The target is a protein tyrosine phosphatase from Bacteriovorax stolpii.

Target sequence: MKKVLFVCLGNICRSPAAEGAMVHLIKQKGLEAGFLIDSAGTSGFHEGDDPDHRMIAQAKLRNILLPSKSRPLLKSDFEKFDLIVCMDKSNFSNAKRIAEDEKHAAKLRMMTDYFQNEDLKKRFHEIPDPYYGSKKDFDLVLDLVLDACEGLLKKIHE

Starting binder sequence: NELRDMMMEIQEELRHFMRVMRRIGDSREARRRRQEMFQRFQRDMRRFLRRVFRRHGLPGLFNFQ

The predicted pose of the binder on its target:
Amino acid sequence: MKKVLFVCLGNICRSPAAEGAMVHLIKQKGLEAGFLIDSAGTSGFHEGDDPDHRMIAQAKLRNILLPSKSRPLLKSDFEKFDLIVCMDKSNFSNAKRIAEDEKHAAKLRMMTDYFQNEDLKKRFHEIPDPYYGSKKDFDLVLDLVLDACEGLLKKIHE
Amino acid sequence: NELRDMMMEIQEELRHFMRVMRRIGDSREARRRRQEMFQRFQRDMRRFLRRVFRRHGLPGLFNFQ
């Protein structure tokens, strides 16, 4: 069983979208029994909240459910999960601070490392935070995380 | 320490908010967007503080204007 945790700042936009996209993809391929997928935030600012309604709406157009509740990233997550996948460089840096040792820090990844589309790889070095943006920013996040989840699944399923 | 954790979270959220605010220009559209962002930040901060004070049994601050 592979255990993957997606991490962003607030755990209401990007990491719930990545979690939902990954679960959706795993279900399409009939691989549910092989994976545990979750998400968390480097900040507990939104703890207990549903995902942002704008992200839920855009995900729903793609038949992707976002059932998570926002929660902070914990030290214990580094024991539980095999991979901890961060959306941007700030997320990575803050998660590394929480990790506190080399063994745990070695589990950290950047979401953008998994892009399959070469154009996306060239254009995006982080999954941008849509929180203060418009509808098209939320849609862009979904495009990016869907492509990255395809690549991630290929690497960890193989 | 709960208070230290609270302050760290406020600092991180404020840093992020300020980063986005710096990228917005000075057009009429940017002014409207800036106000919307500020209102969202205030709402989020109020919600966060309410949760923290509920956990610590300080309901007086919850009713603070």

The site on the target is mostly loops, comprising Leu9, the stretch from Thr42 to Glu47, Asp49, Asp52, Asp129, Tyr131 and Tyr132. Target helices contribute Arg54, Asn94 and Arg97. The binder is a helical miniprotein of 65 residues and begins without a reliably predicted placement on the target. All structures and outcomes here are computed, with effects judged at the modelled interface, and none is measured. Each step changes the binder and is compared with the working design, the best one up to that point.

## Step 1: Positions 47 and 51

Arg47His + Arg51Trp is expected to reduce affinity. Both changes replace a long, positive side chain on the binder's second helix with a ring. Neither version docks convincingly, so no contact explains the result, and the starting sequence remains the working design.

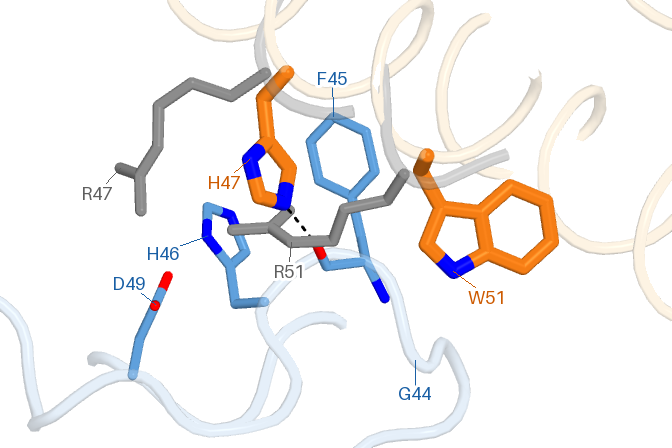
Arg47His + Arg51Trp near target Gly44, Phe45, His46 and Asp49, with the old binder laid onto the new pose, old side chains gray, new ones orange and target residues blue. Throughout, dashed lines are the polar contacts of just the one model drawn; the description keeps to bonds found in a majority of the models.

## Step 2: Position 44

With Asp44Glu, predicted affinity decreases. This second-helix side chain keeps its negative charge and grows by one carbon. The binder's placement stays uncertain, leaving the cause unclear, and the change is dropped.

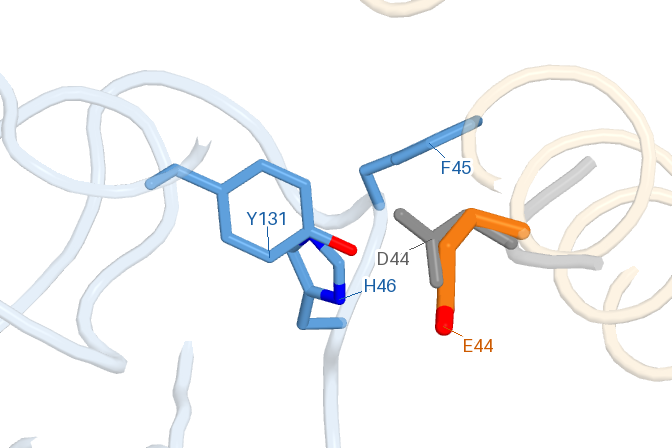
Asp44Glu with target Phe45, His46 and Tyr131.

## Step 3: Position 44

Asp44Tyr is predicted to be harmful. A large aromatic ring replaces the small acid, again without a dependable model of the complex to interpret. The binder keeps Asp44.

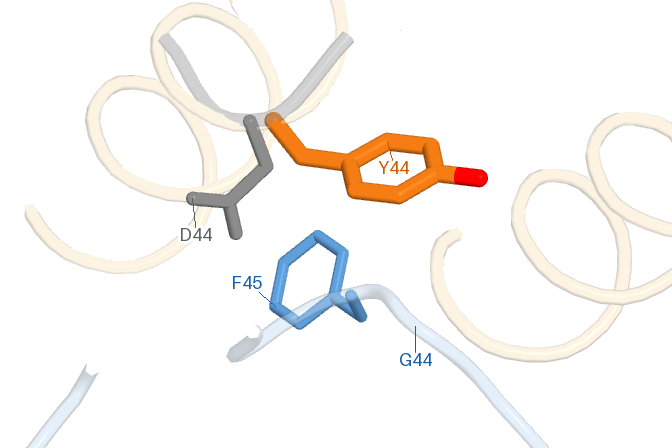
Asp44Tyr with target Gly44 and Phe45, the old binder laid onto the new pose.

## Step 4: Position 13

Glu13Asn makes the modelled interaction stronger. The binder now takes a well-defined position, with Asn13 on its first helix hydrogen bonding to target Ser43 and resting against target Phe45. A short, neutral amide probably suits this loop better than a long acid does. The change enters the working design.

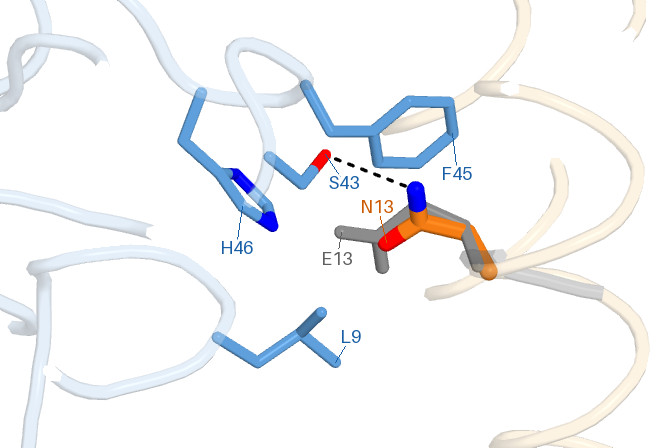
Glu13Asn with target Leu9, Ser43, Phe45 and His46.

## Step 5: Position 37

Met37Leu is expected to lower affinity. Met37, on the binder's second helix, lies against target Tyr132, whereas the leucine variant has no reliable placement. Both residues are hydrophobic, so leucine's branched shape may be the difficulty. Methionine stays.

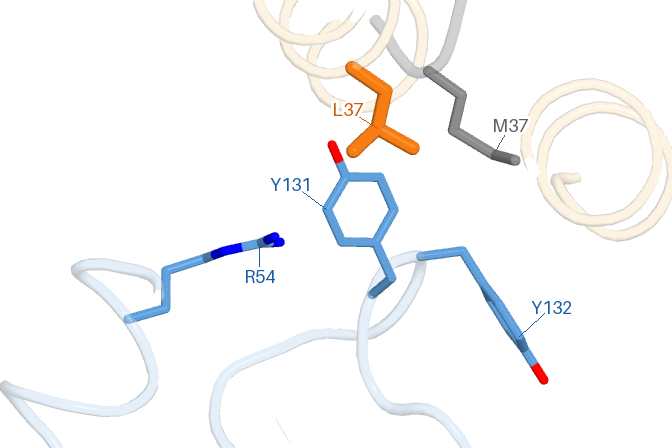
Met37Leu with target Arg54, Tyr131 and Tyr132.

## Step 6: Positions 16 and 37

Predicted affinity falls sharply with His16Leu + Met37Arg. His16, on the binder's first helix, contacts target Leu9 and Asp129 and hydrogen bonds to the latter, which a leucine side chain cannot do. Arginine at binder position 37 brings a charge where methionine met target Tyr132. The docking becomes uncertain, and either change could be responsible. Both are discarded.

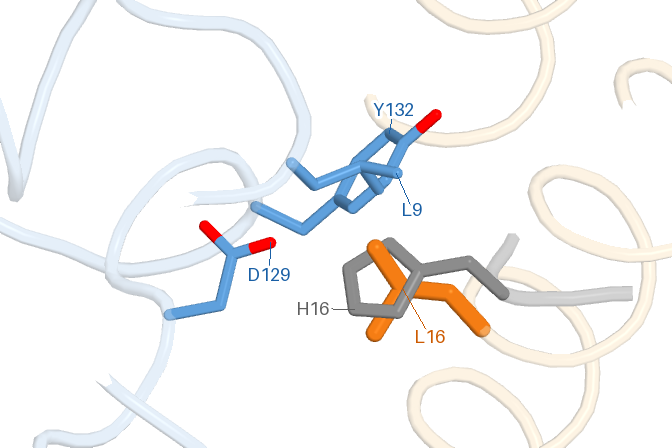
His16Leu with target Leu9, Asp129 and Tyr132.

## Step 7: Position 12

Glu12Leu is expected to enhance affinity greatly. On the binder's first helix, Glu12 touches target Leu9 and hydrogen bonds to target Asn94. Leucine gives up that bond and sits against target Leu9 and Ser43. Placing a nonpolar side chain beside the target's leucine, instead of partly burying a charge, plausibly outweighs the lost bond. Leu12 is carried forward.

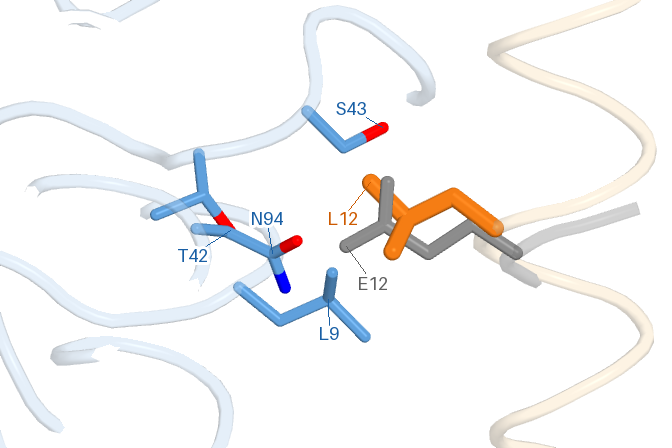
Glu12Leu with target Leu9, Thr42, Ser43 and Asn94.

## Step 8: Position 48

The modelled interaction gets much weaker with Phe48His. Both rings contact target Phe45 from the binder's second helix, but histidine is smaller and more polar, and probably makes a poorer partner for it. Elsewhere, binder Arg33 loses its hydrogen bond to the backbone of target Tyr132. Phe48 is retained.

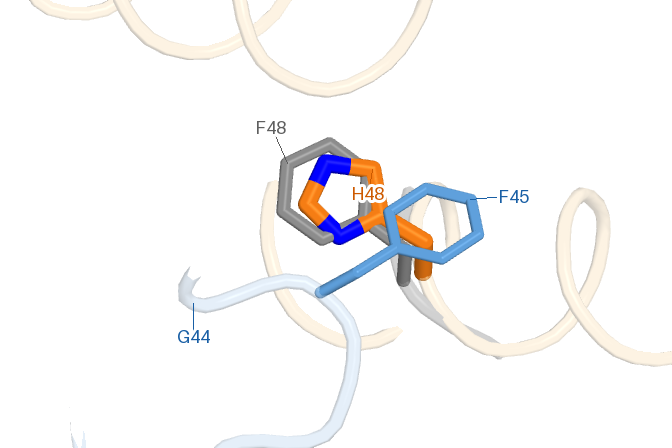
Phe48His with target Gly44 and Phe45.

## Step 9: Position 48

Phe48Ile is predicted to be very harmful. The binder no longer settles into a clear position, although isoleucine is hydrophobic. Together with the histidine result, this suggests that target Phe45 favors a partner that is both flat and nonpolar. The working design is unchanged.

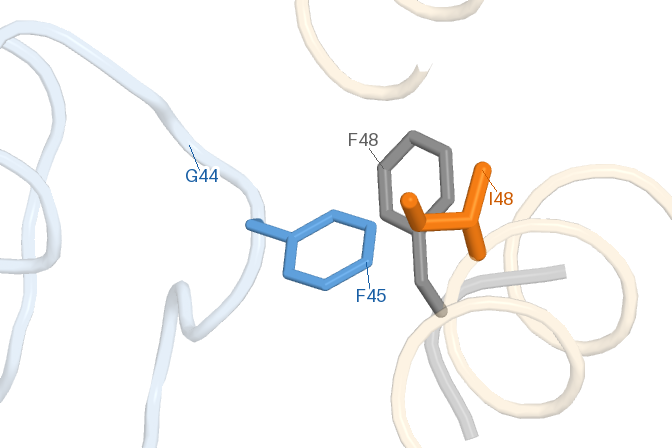
Phe48Ile with target Gly44 and Phe45, the variant laid onto the earlier design's pose.

## Step 10: Positions 13 and 49

With Asn13Asp + Leu49Met, predicted affinity decreases. Binder Asp13 keeps the hydrogen bond to target Ser43 and the contact with target Phe45, while neither residue at binder position 49 consistently reaches the target. Binder His16 gains contact with target Tyr132, but binder Glu9 loses its hold on target Ser43 and the Gly44 backbone. A new negative charge one helical turn from Glu9 may disturb it, though the two changes are not separated. Neither is kept.

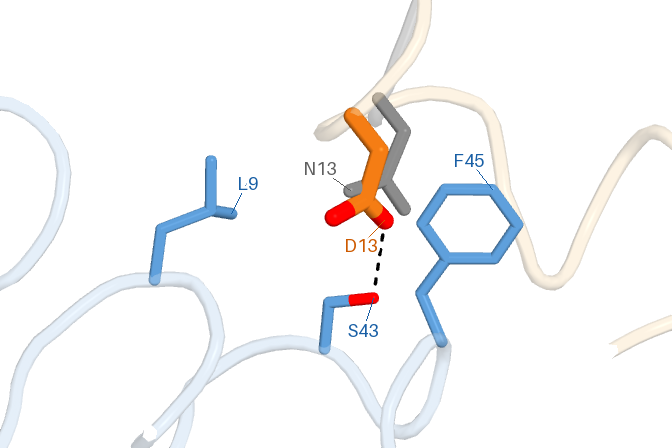
Asn13Asp with target Leu9, Ser43 and Phe45.

## Step 11: Positions 16 and 48

His16Tyr + Phe48Met is expected to reduce affinity severely. The pair alters both the binder's contact with target Leu9 and Asp129 and its ring against target Phe45, and no trustworthy placement remains. Earlier results at position 48 make methionine a plausible cause, leaving the effect of tyrosine unknown. The pair is set aside.

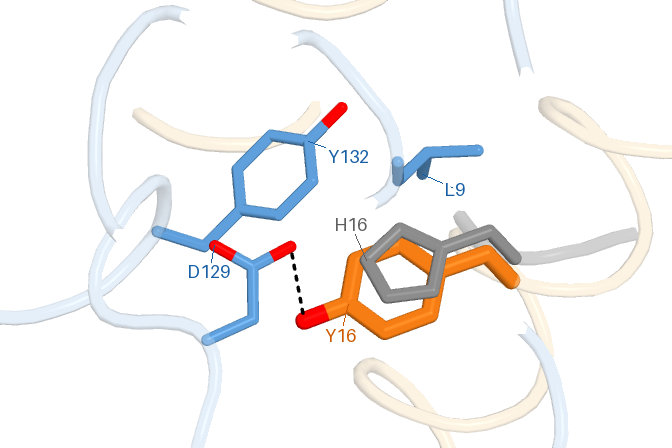
His16Tyr with target Leu9, Asp129 and Tyr132.

## Step 12: Position 51

Arg51His weakens the modelled interaction. From the binder's second helix, Arg51 hydrogen bonds to the backbone of target Phe45 and lies along target His46. Histidine makes no lasting contact, probably because it is too short to reach the loop. Arginine stays.

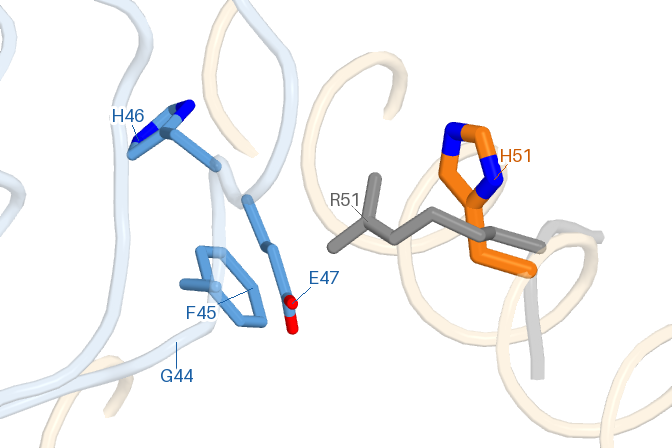
Arg51His with target Gly44, Phe45, His46 and Glu47.

## Step 13: Position 55

Arg55Tyr is predicted to be harmful. Arg55, a turn further along the binder's second helix, forms a salt bridge with target Glu47, while tyrosine finds no regular partner. This step alone cannot distinguish the loss of the bridge from a cost of adding the bulky ring. The change is not adopted.

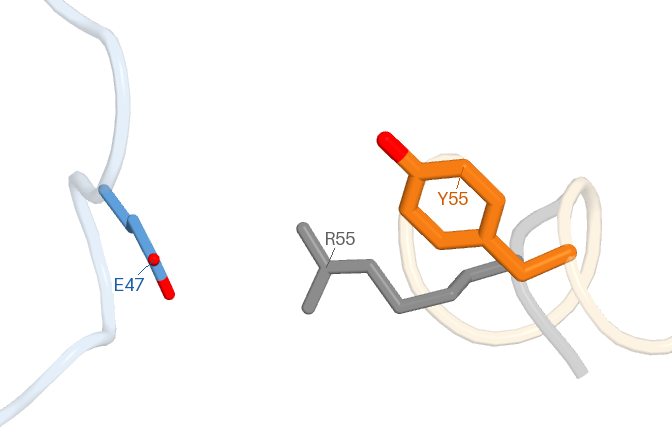
Arg55Tyr with target Glu47.

## Step 14: Positions 9 and 17

Predicted affinity increases with Glu9Asp + Phe17Leu. Both first-helix side chains shrink yet keep their partners. Binder Asp9 still contacts target Ser43 and Gly44, hydrogen bonding to the serine and the glycine backbone, and binder Leu17 still meets target Tyr132.

Elsewhere, binder His16 gains contact with target Tyr132, and binder Arg51 with target Glu47. Binder Leu12 eases away from target Ser43, and binder Arg33 loses its bond to the target Tyr132 backbone. The smaller residues may let the helices seat better, but neither can be credited alone. Both join the working design.

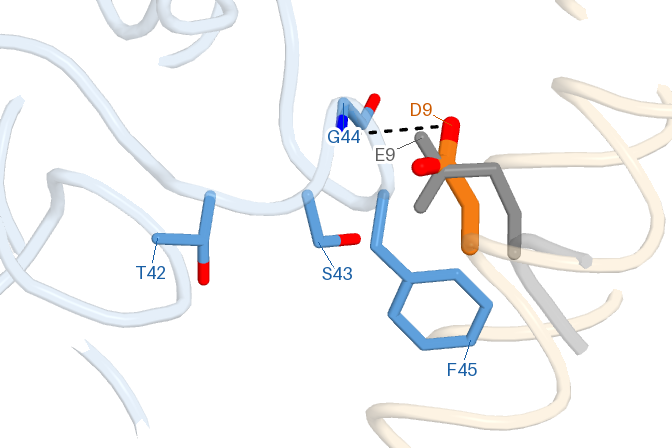
Glu9Asp with target Thr42, Ser43, Gly44 and Phe45.

## Step 15: Positions 33 and 45

Arg33Tyr + Met45Tyr makes the modelled interaction far weaker. On the binder's second helix, Arg33 only grazes target Tyr132, while Met45 lies against target Phe45. With both tyrosines, the docking is unresolved. Crowding at target Phe45 is one possible cause, though neither change is tested alone. Both are dropped.

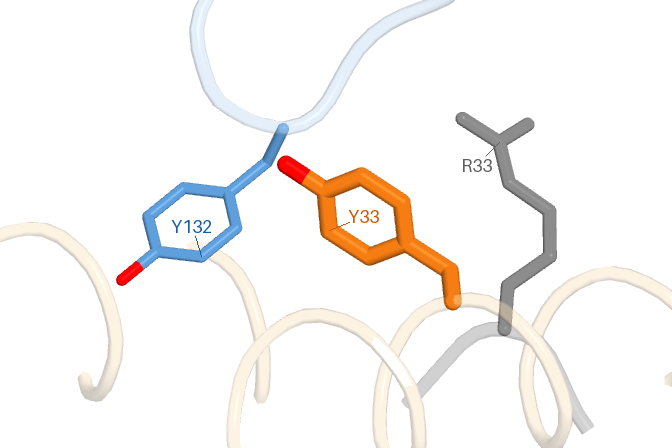
Arg33Tyr with target Tyr132, the variant laid onto the earlier design's pose.

## Step 16: Position 37

Met37Ala is predicted to be harmless, with no clear gain. Alanine still touches target Tyr132, so the length of the binder's methionine appears unnecessary. This fits the idea that leucine's branching was the problem, although leucine was tried in an earlier design. The working design keeps Met37.

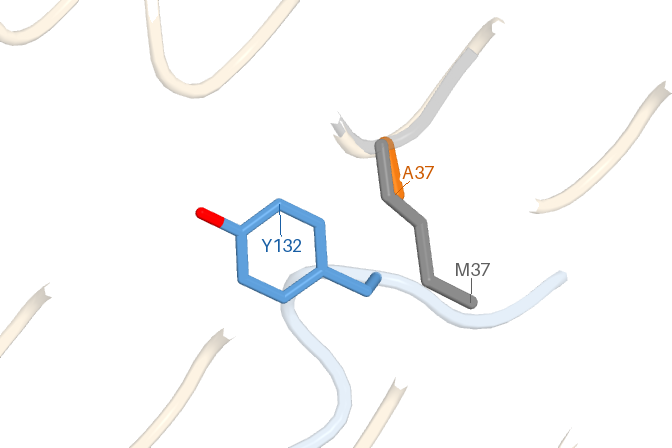
Met37Ala with target Tyr132.

## Step 17: Positions 16 and 40

His16Trp + Arg40Val leaves predicted affinity about the same. Binder Trp16 keeps the contacts with target Leu9, Asp129 and Tyr132 but loses the hydrogen bond to Asp129. On the second helix, binder Val40 still meets target Tyr131 and Tyr132, without placing a positive charge near target Arg54 as arginine does. Binder Arg43 also gains a hydrogen bond to target Tyr131. Gains and losses may cancel, and the pair is not carried forward.

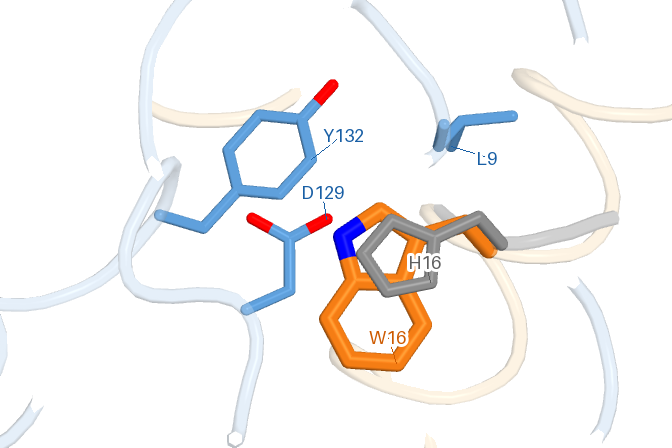
His16Trp with target Leu9, Asp129 and Tyr132.

## Step 18: Positions 12 and 51

Leu12Met + Arg51His is expected to cause a large drop in affinity. In the working design, binder Leu12 only brushes target Leu9, Thr42, Ser43 and Asn94. Binder Arg51 lies against target Glu47 and hydrogen bonds to the backbone of target Gly44, Phe45 and Glu47. The variant cannot be placed reliably. Arg51His was unfavorable alone and probably contributes, while methionine's share is unknown. Both are discarded.

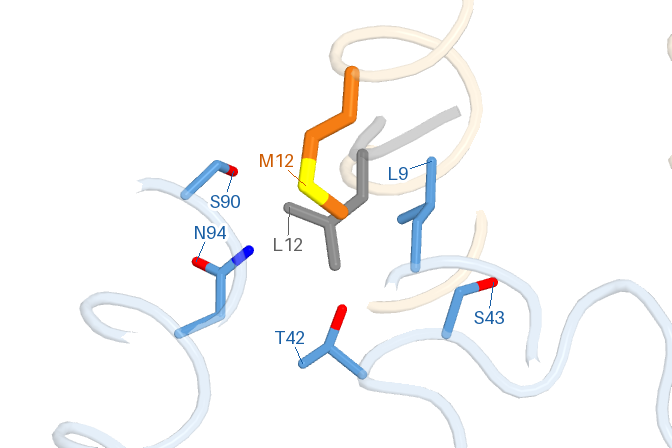
Leu12Met with target Leu9, Thr42, Ser43, Ser90 and Asn94.

## Step 19: Position 55

With Arg55Gln, the modelled interaction is essentially unchanged. Glutamine gives up the salt bridge to target Glu47 and forms no persistent contact in its place. The bridge therefore seems dispensable, and the earlier tyrosine penalty may reflect the ring itself or the design it was tried in. The binder keeps Arg55.

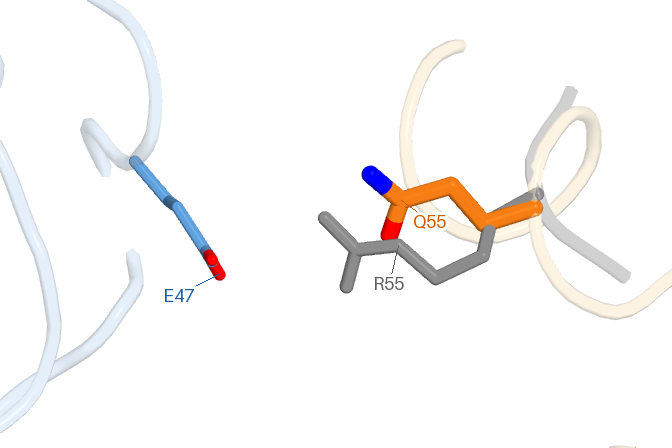
Arg55Gln with target Glu47.

## The final design

The best design overall carries Glu9Asp + Glu12Leu + Glu13Asn + Phe17Leu, all on the first helix. Its predicted affinity is far higher than that of the start, and its interface is modelled with confidence.

Final binder sequence: NELRDMMMDIQLNLRHLMRVMRRIGDSREARRRRQEMFQRFQRDMRRFLRRVFRRHGLPGLFNFQ

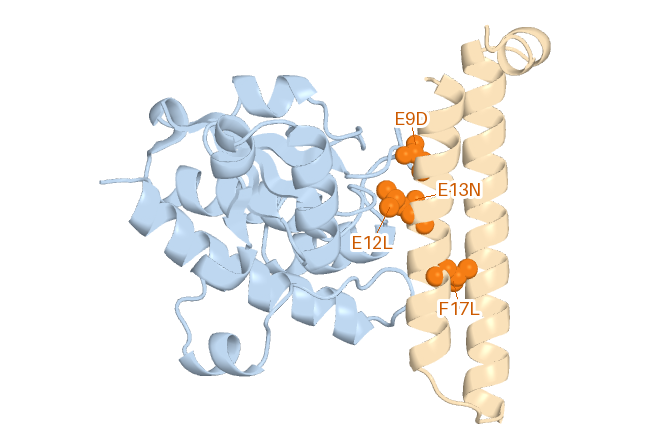
The whole final complex, with the target pale blue, the binder pale orange and the side chains that differ from the start as orange spheres.

## What this target wants from a binder

The predictions favor a nonpolar surface around target Phe45, supplied by binder Phe41, Met45 and Phe48. Position 48 does best with phenylalanine among the residues tried. Along the same target loop, they favor short polar side chains at binder positions 9 and 13 for hydrogen bonding to Ser43, and a long arginine at 51 to reach the backbone. Beside target Leu9, leucine at binder position 12 is much preferred to glutamate.

Target Tyr131 and Tyr132 form the other main patch. Binder Leu17, Val20 and Met37 give Tyr132 aliphatic partners, with alanine sufficient at 37. Binder Asp44 hydrogen bonds to target Tyr131, and was preferred to glutamate and tyrosine in the starting design. Binder His16 spans target Leu9, Asp129 and Tyr132, and tryptophan is tolerated there when paired with valine at 40. At the edge, binder Arg47 pairs with target Asp49, while the salt bridge from binder Arg55 appears optional.

The predictions argue against glutamate at binder positions 12 and 13, leucine at 37, histidine or isoleucine at 48, histidine at 51 and tyrosine at 55.